# Designing a nanobody against an acyl carrier protein

Target, an acyl carrier protein from Verrucomicrobiota: MPDSRLPRLQRIFRDVLDEPSLQLAEDFSTAAHPEWDSVVMVQIVLAVEQEFGCELEMAQVAEIKSVADILRCLP

Starting nanobody, numbered sequentially along the chain: QVQLVESGGGLAKPGGSLRLSCVATGTDSDYLVKGWYRQAPGKDRELVAEIFEDGETYYADSVKGRFTISRDDAKNAVYLQMSDLKSEDTAVYYCNIVKSVTEGEVLGLEEYWGQGTRVTVSS

Modelled complex:
Amino acid sequence: MPDSRLPRLQRIFRDVLDEPSLQLAEDFSTAAHPEWDSVVMVQIVLAVEQEFGCELEMAQVAEIKSVADILRCLP
Amino acid sequence: QVQLVESGGGLAKPGGSLRLSCVATGTDSDYLVKGWYRQAPGKDRELVAEIFEDGETYYADSVKGRFTISRDDAKNAVYLQMSDLKSEDTAVYYCNIVKSVTEGEVLGLEEYWGQGTRVTVSS
Repeated sequence: MPDSRLPRLQRIFRDVLDEPSLQLAEDFSTAAHPEWDSVVMVQIVLAVEQEFGCELEMAQVAEIKSVADILRCLP
Repeated sequence: QVQLVESGGGLAKPGGSLRLSCVATGTDSDYLVKGWYRQAPGKDRELVAEIFEDGETYYADSVKGRFTISRDDAKNAVYLQMSDLKSEDTAVYYCNIVKSVTEGEVLGLEEYWGQGTRVTVSS
């Protein structure tokens, strides 16, 4: 099955980072992208919860280092 | 060679309707999402509507209730029915197809874009 969650995350990241040409992949990480700071992390988590109808626990959010980590938190 | 060809743009009066079409050639019909974006003069390109391979749709708030996205997978096509057009809908409209790609076992996305079709809504 195609994984439509990644294009939804790309839209979210493009919006939050104000980078309409951003290309997302699973290995997109906080280590490689300092623009993904603590403020951006909060905005991304809120947008993810709204998009996917879920609630991420604080312990889950603390472990997010990459887009792959976000994908593992989704239903 | 992948090509996306948009058509259906043109001039409309406020309250009018247009139907945009986009047909893809040079690629199979597998996709994650197809969509329509628009770019007005002096503004950034914005998402208008998306349709996912499972049929789920998304609409920007500015077009909800007025625009409808649809598809014909046998023709490798995506459409945008625009109704109740307003001057703020004036823009170049681009179709977009997003496919998955794996590069070195990393899942990513590959995007294809059309050349755009101009829509002008004027009184």

Every structure and binding change described here is a computational prediction, not an experimental observation.

## Round 1: E50D and G108A

The binder's Glu50, in CDR2, forms a salt bridge with target Arg11, while its Gly108, in CDR3, grazes target Leu6, Leu24 and Ala25. Is E50D with G108A predicted to strengthen or weaken binding?

Prediction: Weaken it, so the starting design remains the current lead.

No reliable binding pose emerges. Aspartate may fall short of the arginine, or alanine may crowd the loop.

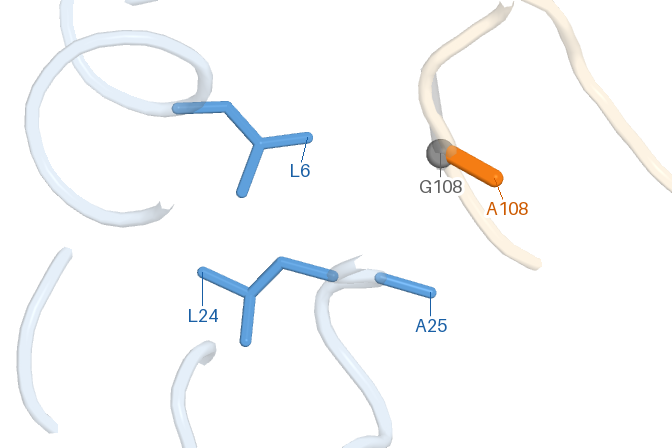
G108A beside target Leu6, Leu24 and Ala25, with the old residue gray, the new one orange and target residues blue. These views use one predicted model apiece and draw its polar contacts as dashes; some don't hold up in repeat predictions, and the text doesn't count them.

## Round 2: L32I and L109A

The binder's Leu32, in CDR1, rests against target Pro2, Asp3 and Pro7, and its Leu109, in CDR3, against target Leu6, Pro7 and Gln10. Is L32I with L109A an upgrade?

Prediction: No, a large predicted downgrade, and both swaps are dropped.

The variant cannot be placed with confidence. Alanine plausibly gives up hydrophobic contact, though isoleucine's branching could also matter.

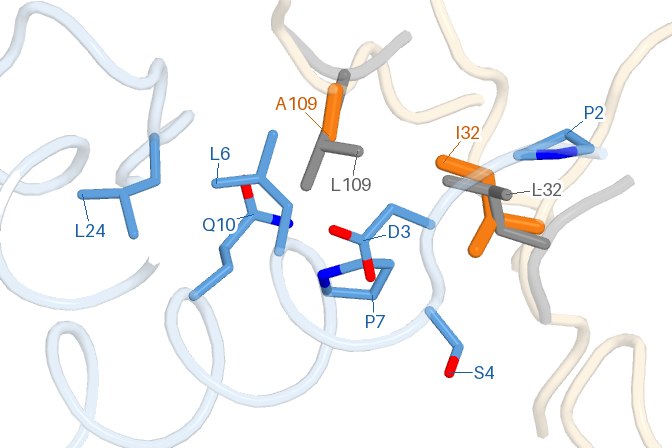
L32I and L109A near target Pro2, Asp3, Leu6, Pro7 and Gln10.

## Round 3: L109V

If we introduce only L109V, shortening the binder side chain that covers target Leu6, Pro7 and Gln10, does binding go down?

Prediction: Yes, predicted binding drops, so leucine stays.

The pose is uncertain. Valine is also hydrophobic, which suggests that this site needs leucine's reach or shape as well.

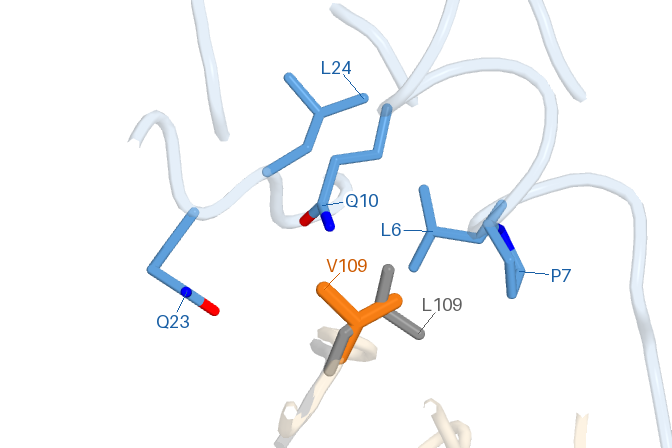
L109V facing target Leu6, Pro7 and Gln10.

## Round 4: E53D

The binder's Glu53, in CDR2, has no consistent target partner. What is the expected effect of E53D?

Prediction: Essentially none, and the swap is not kept.

Aspartate only brushes target Pro2 and Ser4. Keeping the same charge at the interface's edge probably changes little.

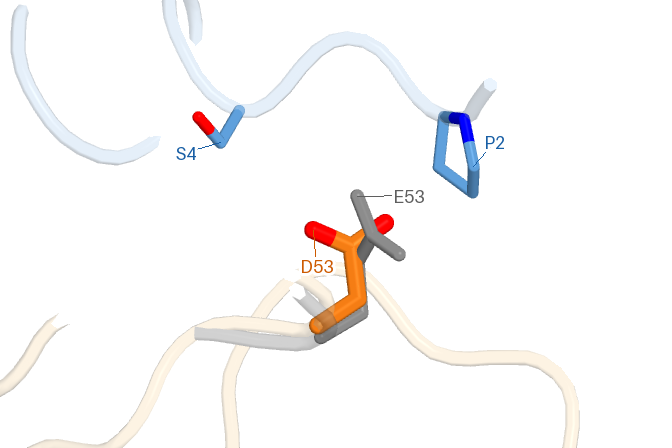
E53D near target Pro2 and Ser4.

## Round 5: L32F and L107F

The binder's Leu32 meets target Pro2, Asp3 and Pro7. Its Leu107, in CDR3, lies against target Leu6 and Glu26, hydrogen-bonding to the latter through its backbone. Is L32F with L107F affinity-enhancing, affinity-reducing or affinity-neutral?

Prediction: Strongly affinity-reducing, as modelled. Both leucines stay.

No trustworthy pose is found. Either aromatic ring may be too bulky for its site.

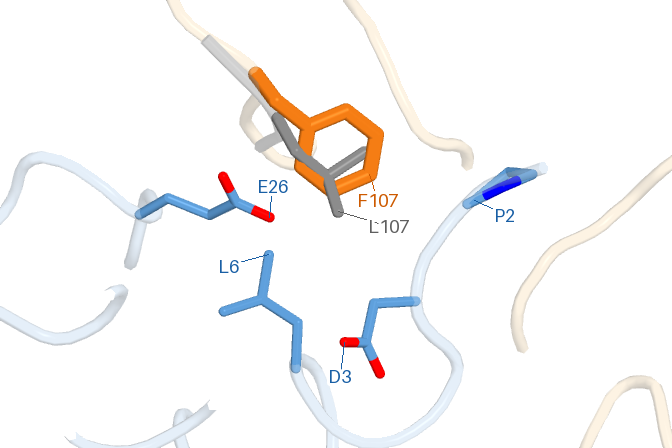
L107F among target Pro2, Asp3, Leu6 and Glu26.

## Round 6: F52Y

The binder's Phe52, in CDR2, leans on target Arg8. Does F52Y, which adds a hydroxyl, bind more tightly than the current lead?

Prediction: Yes, it is predicted to bind more tightly and becomes the current lead.

Tyrosine keeps the contact with target Arg8, adds one with Ser4 and hydrogen-bonds to Arg11. The hydroxyl likely adds a polar anchor while preserving the ring's fit.

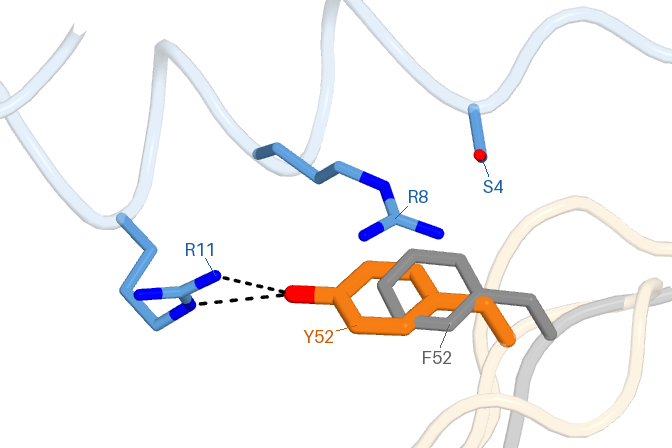
F52Y with target Ser4, Arg8 and Arg11.

## Round 7: Y52D and E53M

The binder's Tyr52 engages target Ser4, Arg8 and Arg11, and its Glu53 now touches target Pro2. Should Y52D with E53M strengthen or weaken binding?

Prediction: It is expected to weaken binding greatly, and is discarded.

There is no dependable pose to inspect. An acid near arginines looks attractive, but may not replace the ring's broad contact. Methionine's share is unknown.

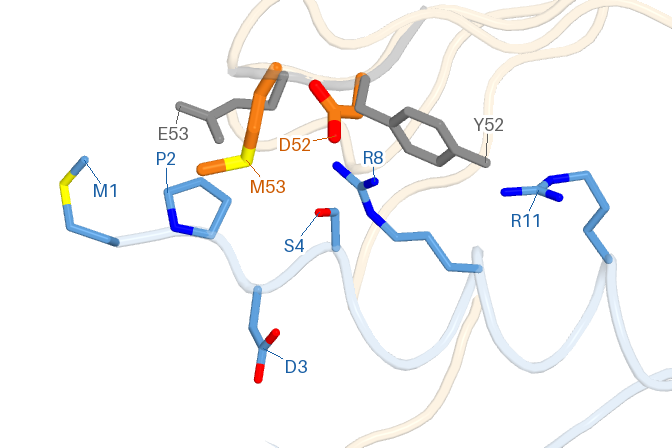
Y52D and E53M overlaid on the earlier design's pose, near target Pro2, Ser4, Arg8 and Arg11.

## Round 8: L107T and L109E

Together, the binder's Leu107 and Leu109 cover target Leu6, Pro7, Gln10 and Glu26. Is L107T with L109E an upgrade?

Prediction: No, a steep computed downgrade. The current lead stands.

The pose is unresolved. Polar side chains, especially charged glutamate, are costly to strip of water and probably suit the target's Leu6 and Pro7 poorly.

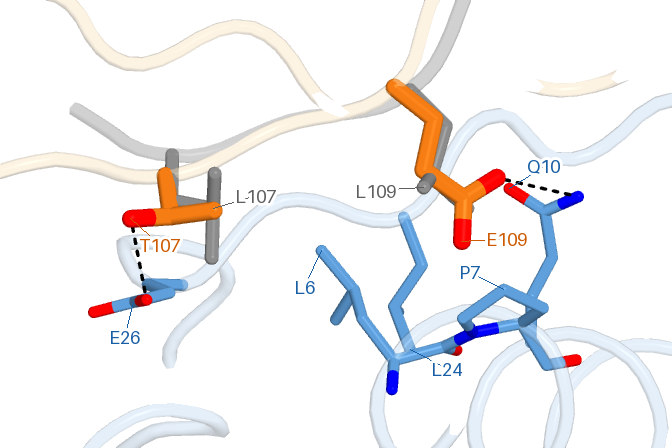
L107T and L109E beside target Leu6, Pro7, Gln10 and Glu26.

## Round 9: E53L and V106E

The binder's Glu53 touches target Pro2, and its Val106, in CDR3, touches target Asp27. What effect should we expect from E53L with V106E?

Prediction: The pair is expected to diminish binding sharply, so neither swap is kept.

Both positions keep their partners, but the binder's Glu56 loses its salt bridge to target Arg8 while still touching it. That loss may contribute, as may repulsion between the new glutamate and target Asp27.

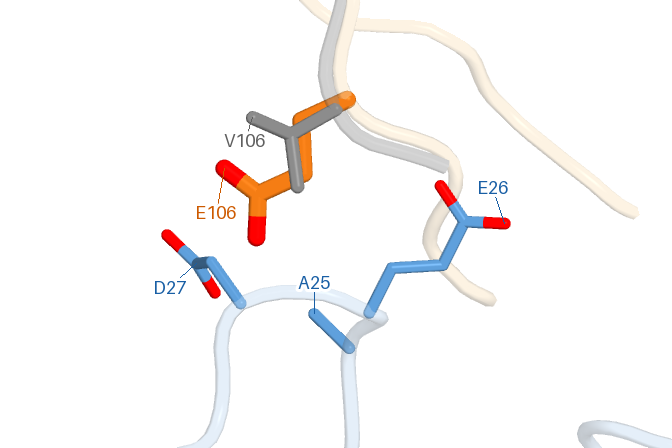
V106E next to target Ala25, Glu26 and Asp27.

## Round 10: L109F

If L109F sets an aromatic ring where the binder's leucine meets target Leu6, Pro7 and Gln10, does binding go down?

Prediction: Yes, modelled binding falls a long way. Leucine is retained.

No convincing pose appears. Since smaller valine and larger phenylalanine both fare worse, this site seems to select for shape.

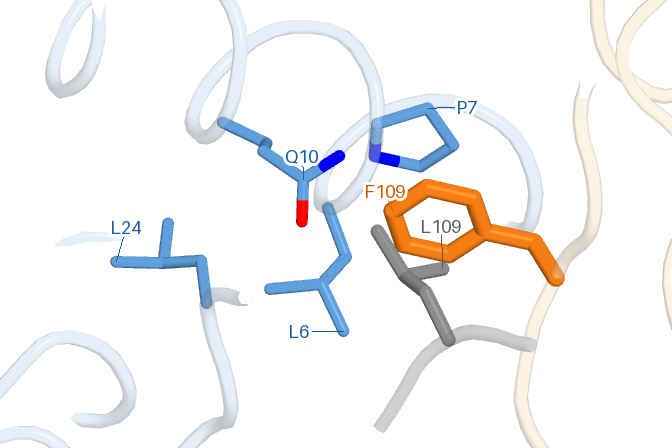
L109F near target Leu6, Pro7, Gln10 and Leu24.

## Round 11: V106A and L107R

The binder's Val106 contacts target Asp27, and its Leu107 contacts target Leu6 and Glu26. Would you categorise V106A with L107R as affinity-enhancing, affinity-reducing or affinity-neutral?

Prediction: Computed to be affinity-reducing, and set aside.

Alanine still touches target Asp27. Arginine keeps the backbone hydrogen bonds and forms salt bridges with target Asp3 and Glu26, while the binder's Glu111 gains a hydrogen bond to target Gln10. However, arginine gives up target Leu6 and approaches the target's positively charged Arg5, which may outweigh those gains.

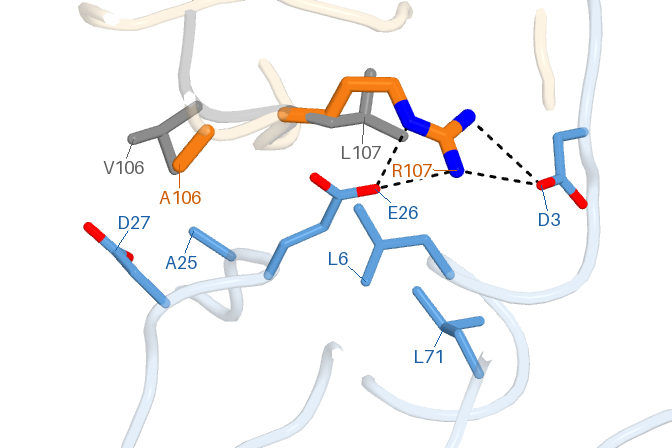
V106A and L107R with target Asp3, Leu6, Glu26 and Asp27.

## Round 12: D54G and Y58T

In CDR2, the binder's Asp54 forms a salt bridge with target Arg8, and its Tyr58 lies against target Arg11. Does D54G with Y58T bind more tightly than the current lead?

Prediction: No, predicted binding is far weaker, and the pair is dropped.

The binder's placement is uncertain. Removing the charge, the ring or both probably loosens its hold on the arginines.

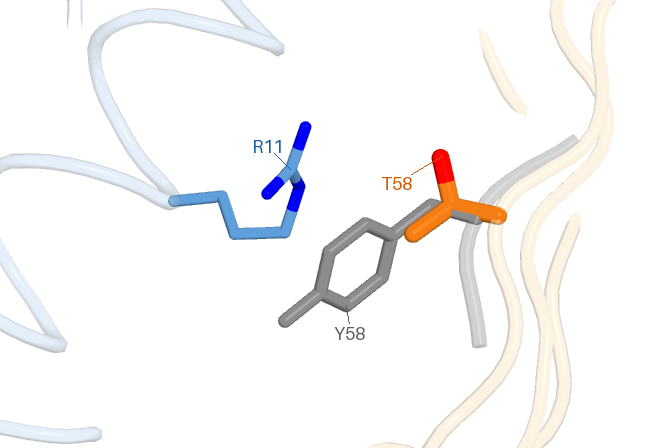
Y58T beside target Arg11.

## Round 13: Y52W and D54S

The binder's Tyr52 meets target Ser4, Arg8 and Arg11, while its Asp54 pairs with target Arg8. Is Y52W with D54S predicted to strengthen or weaken binding?

Prediction: Weaken it severely. The current lead is unchanged.

The binder adopts a different pose, with tryptophan against target Val42, Val45, Leu46 and Val61, and serine skimming Val42 and Leu46. The larger ring or the missing charge may make the original site less favorable.

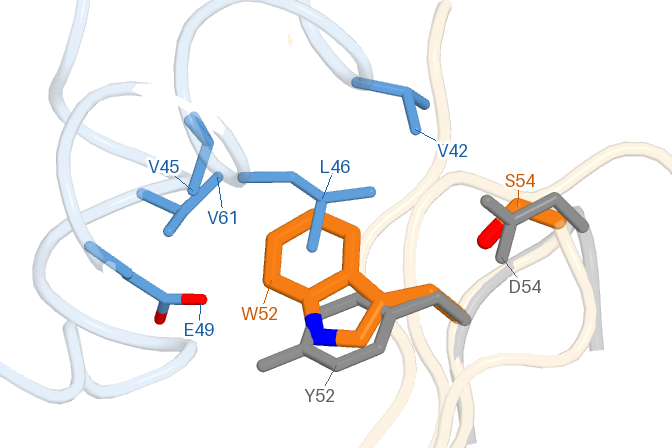
Y52W and D54S near target Val42, Val45, Leu46 and Val61, with the earlier binder overlaid on the variant's pose.

## Round 14: E53S and E56D

In CDR2, the binder's Glu53 touches target Pro2, and its Glu56 forms a salt bridge with target Arg8. Is E53S with E56D an upgrade?

Prediction: Yes, a predicted upgrade, and it becomes the current lead.

Both contacts survive, and the binder's Tyr52 now also reaches target Pro7. Shorter side chains may let the loop settle closer, though neither swap can be credited alone.

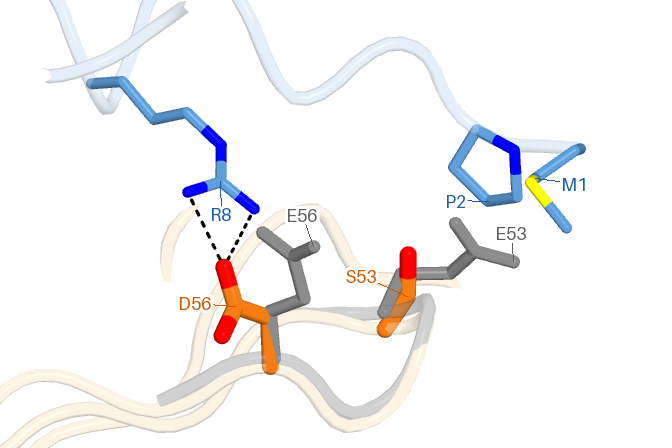
E53S and E56D with target Met1, Pro2 and Arg8.

## Round 15: V33A and V98Q

The binder's Val33, in CDR1, sits against target Pro7, while its Val98, in CDR3, makes no lasting target contact. What is the expected effect of V33A with V98Q?

Prediction: Expected to enhance binding, so both swaps carry forward.

Alanine still meets target Pro7, glutamine hydrogen-bonds to target Gln10, and the binder's Ser53 gains a hydrogen bond to the backbone of target Pro2. The new bonds, perhaps helped by the room alanine leaves, could explain the gain.

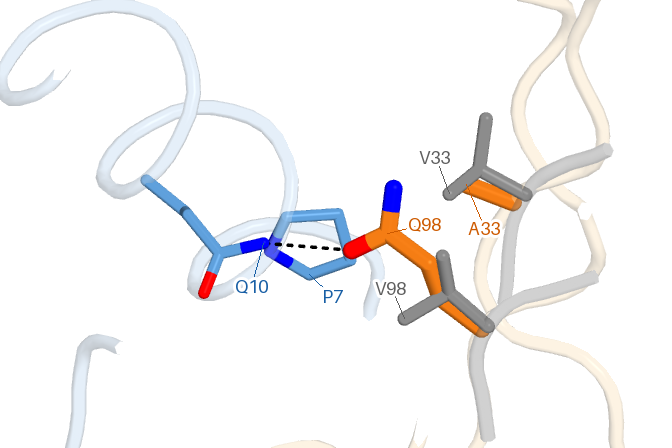
V33A and V98Q facing target Pro7 and Gln10.

## Round 16: Y58V and L107V

The binder's Tyr58 rests on target Arg11, and its Leu107 on target Leu6 and Glu26. If we introduce Y58V and L107V, does binding go down?

Prediction: Yes, computed binding drops sharply, and neither swap stays.

The binder's Val58 only grazes target Arg8, Arg11 and Glu51, and its Val107 holds target Glu26 but loses Leu6. Its Gln98 gains contact with target Pro7, but its Tyr52 loses that proline and its Ser53 lets go of target Pro2. One or both valines are probably too short to preserve the fit.

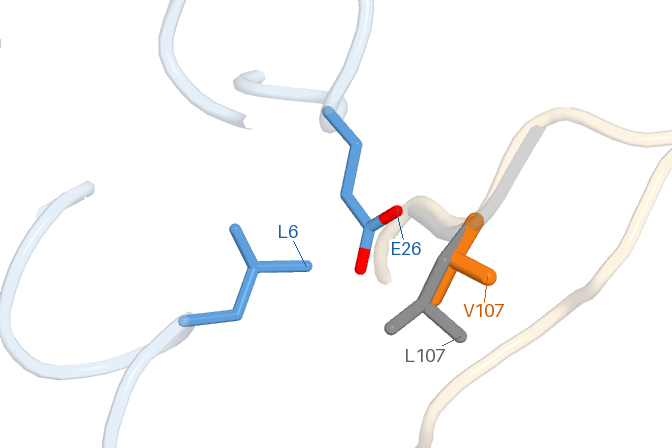
L107V near target Leu6 and Glu26.

## Round 17: S53D and L107I

The binder's Ser53 hydrogen-bonds to the backbone of target Pro2, and its Leu107 spans target Leu6 and Glu26. Is S53D with L107I affinity-enhancing, affinity-reducing or affinity-neutral?

Prediction: Modelled as affinity-reducing, so the current lead stands.

Aspartate loses target Pro2 and merely brushes Ser4. Isoleucine keeps the backbone pairing with target Glu26 but misses Leu6. The binder's Leu32 and Tyr52 also lose target Pro2 and Ser4, respectively, suggesting a looser fit around the target's N-terminus.

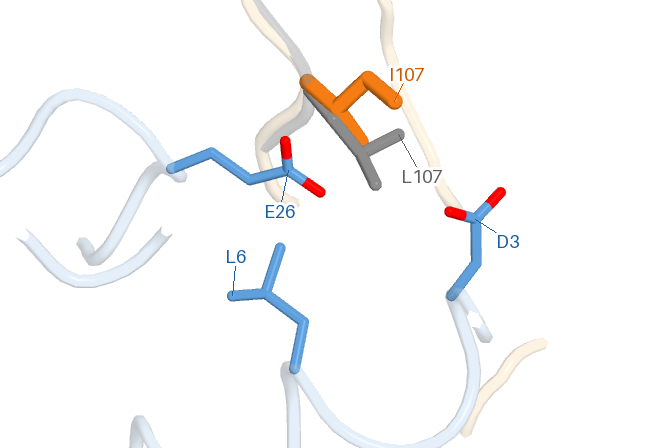
L107I beside target Asp3, Leu6 and Glu26.

## Round 18: L32A and S100L

The binder's Leu32 touches target Pro2 and Pro7, while its Ser100, in CDR3, has no regular target partner. Does L32A with S100L bind more tightly than the current lead?

Prediction: Yes, predicted binding is tighter, and both swaps are kept.

Alanine retains target Pro7, and the new leucine settles against target Asp3 and Leu6. The binder's Asp54 gains contact with target Met1, and its Leu107 regains a backbone hydrogen bond to target Glu26. Moving bulk from CDR1 to CDR3 may cover this surface better, though the swaps' effects cannot be separated.

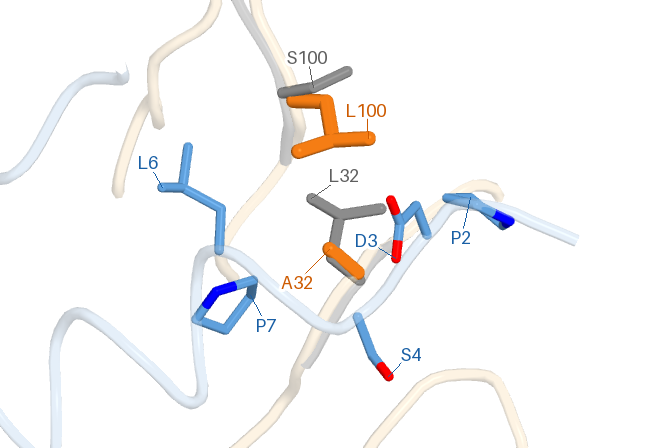
L32A and S100L with target Pro2, Asp3, Leu6 and Pro7.

## The resulting design

The best design overall comes from round 18 and carries L32A, V33A, F52Y, E53S, E56D, V98Q and S100L. It is predicted to bind far better than the start, with a confidently modelled interface.

Final sequence: QVQLVESGGGLAKPGGSLRLSCVATGTDSDYAAKGWYRQAPGKDRELVAEIYSDGDTYYADSVKGRFTISRDDAKNAVYLQMSDLKSEDTAVYYCNIQKLVTEGEVLGLEEYWGQGTRVTVSS

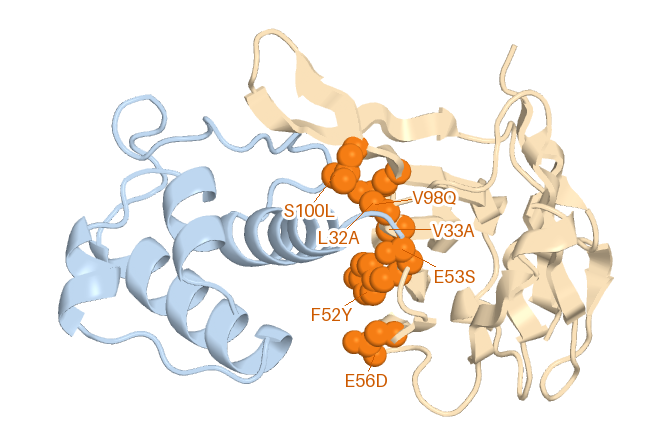
The whole complex, with the target pale blue, the binder pale orange and side chains that differ from the start as orange spheres.

## What this target wants from a binder

Around target Leu6 and Pro7, the predictions favor closely fitted aliphatic side chains: leucines at binder positions 100, 107 and 109, with alanines at 32 and 33. The evidence is clearest for Leu109, which is tested alone. The binder's Leu107 also pairs its backbone with target Glu26, and every replacement fares worse, though always alongside another swap.

Around the target's arginines, they favor acids and tyrosines. The binder's Asp54 and Asp56 pair with target Arg8, its Glu50 with target Arg11, and its Glu111 with target Arg14. Its Tyr52 and Tyr58 lie against target Arg8 and Arg11, respectively. Neutral hydrogen bonding completes the fit, from binder Tyr52, Tyr37, Ser53 and Gln98 to target Arg11, Arg14, the Pro2 backbone and Gln10, in that order.

The predictions disfavor resizing the binder's Leu109. Less directly, paired swaps argue against replacing its Tyr52 or Tyr58, shortening its Glu50, removing its Asp54, or placing like charges beside target Asp27 or Arg5.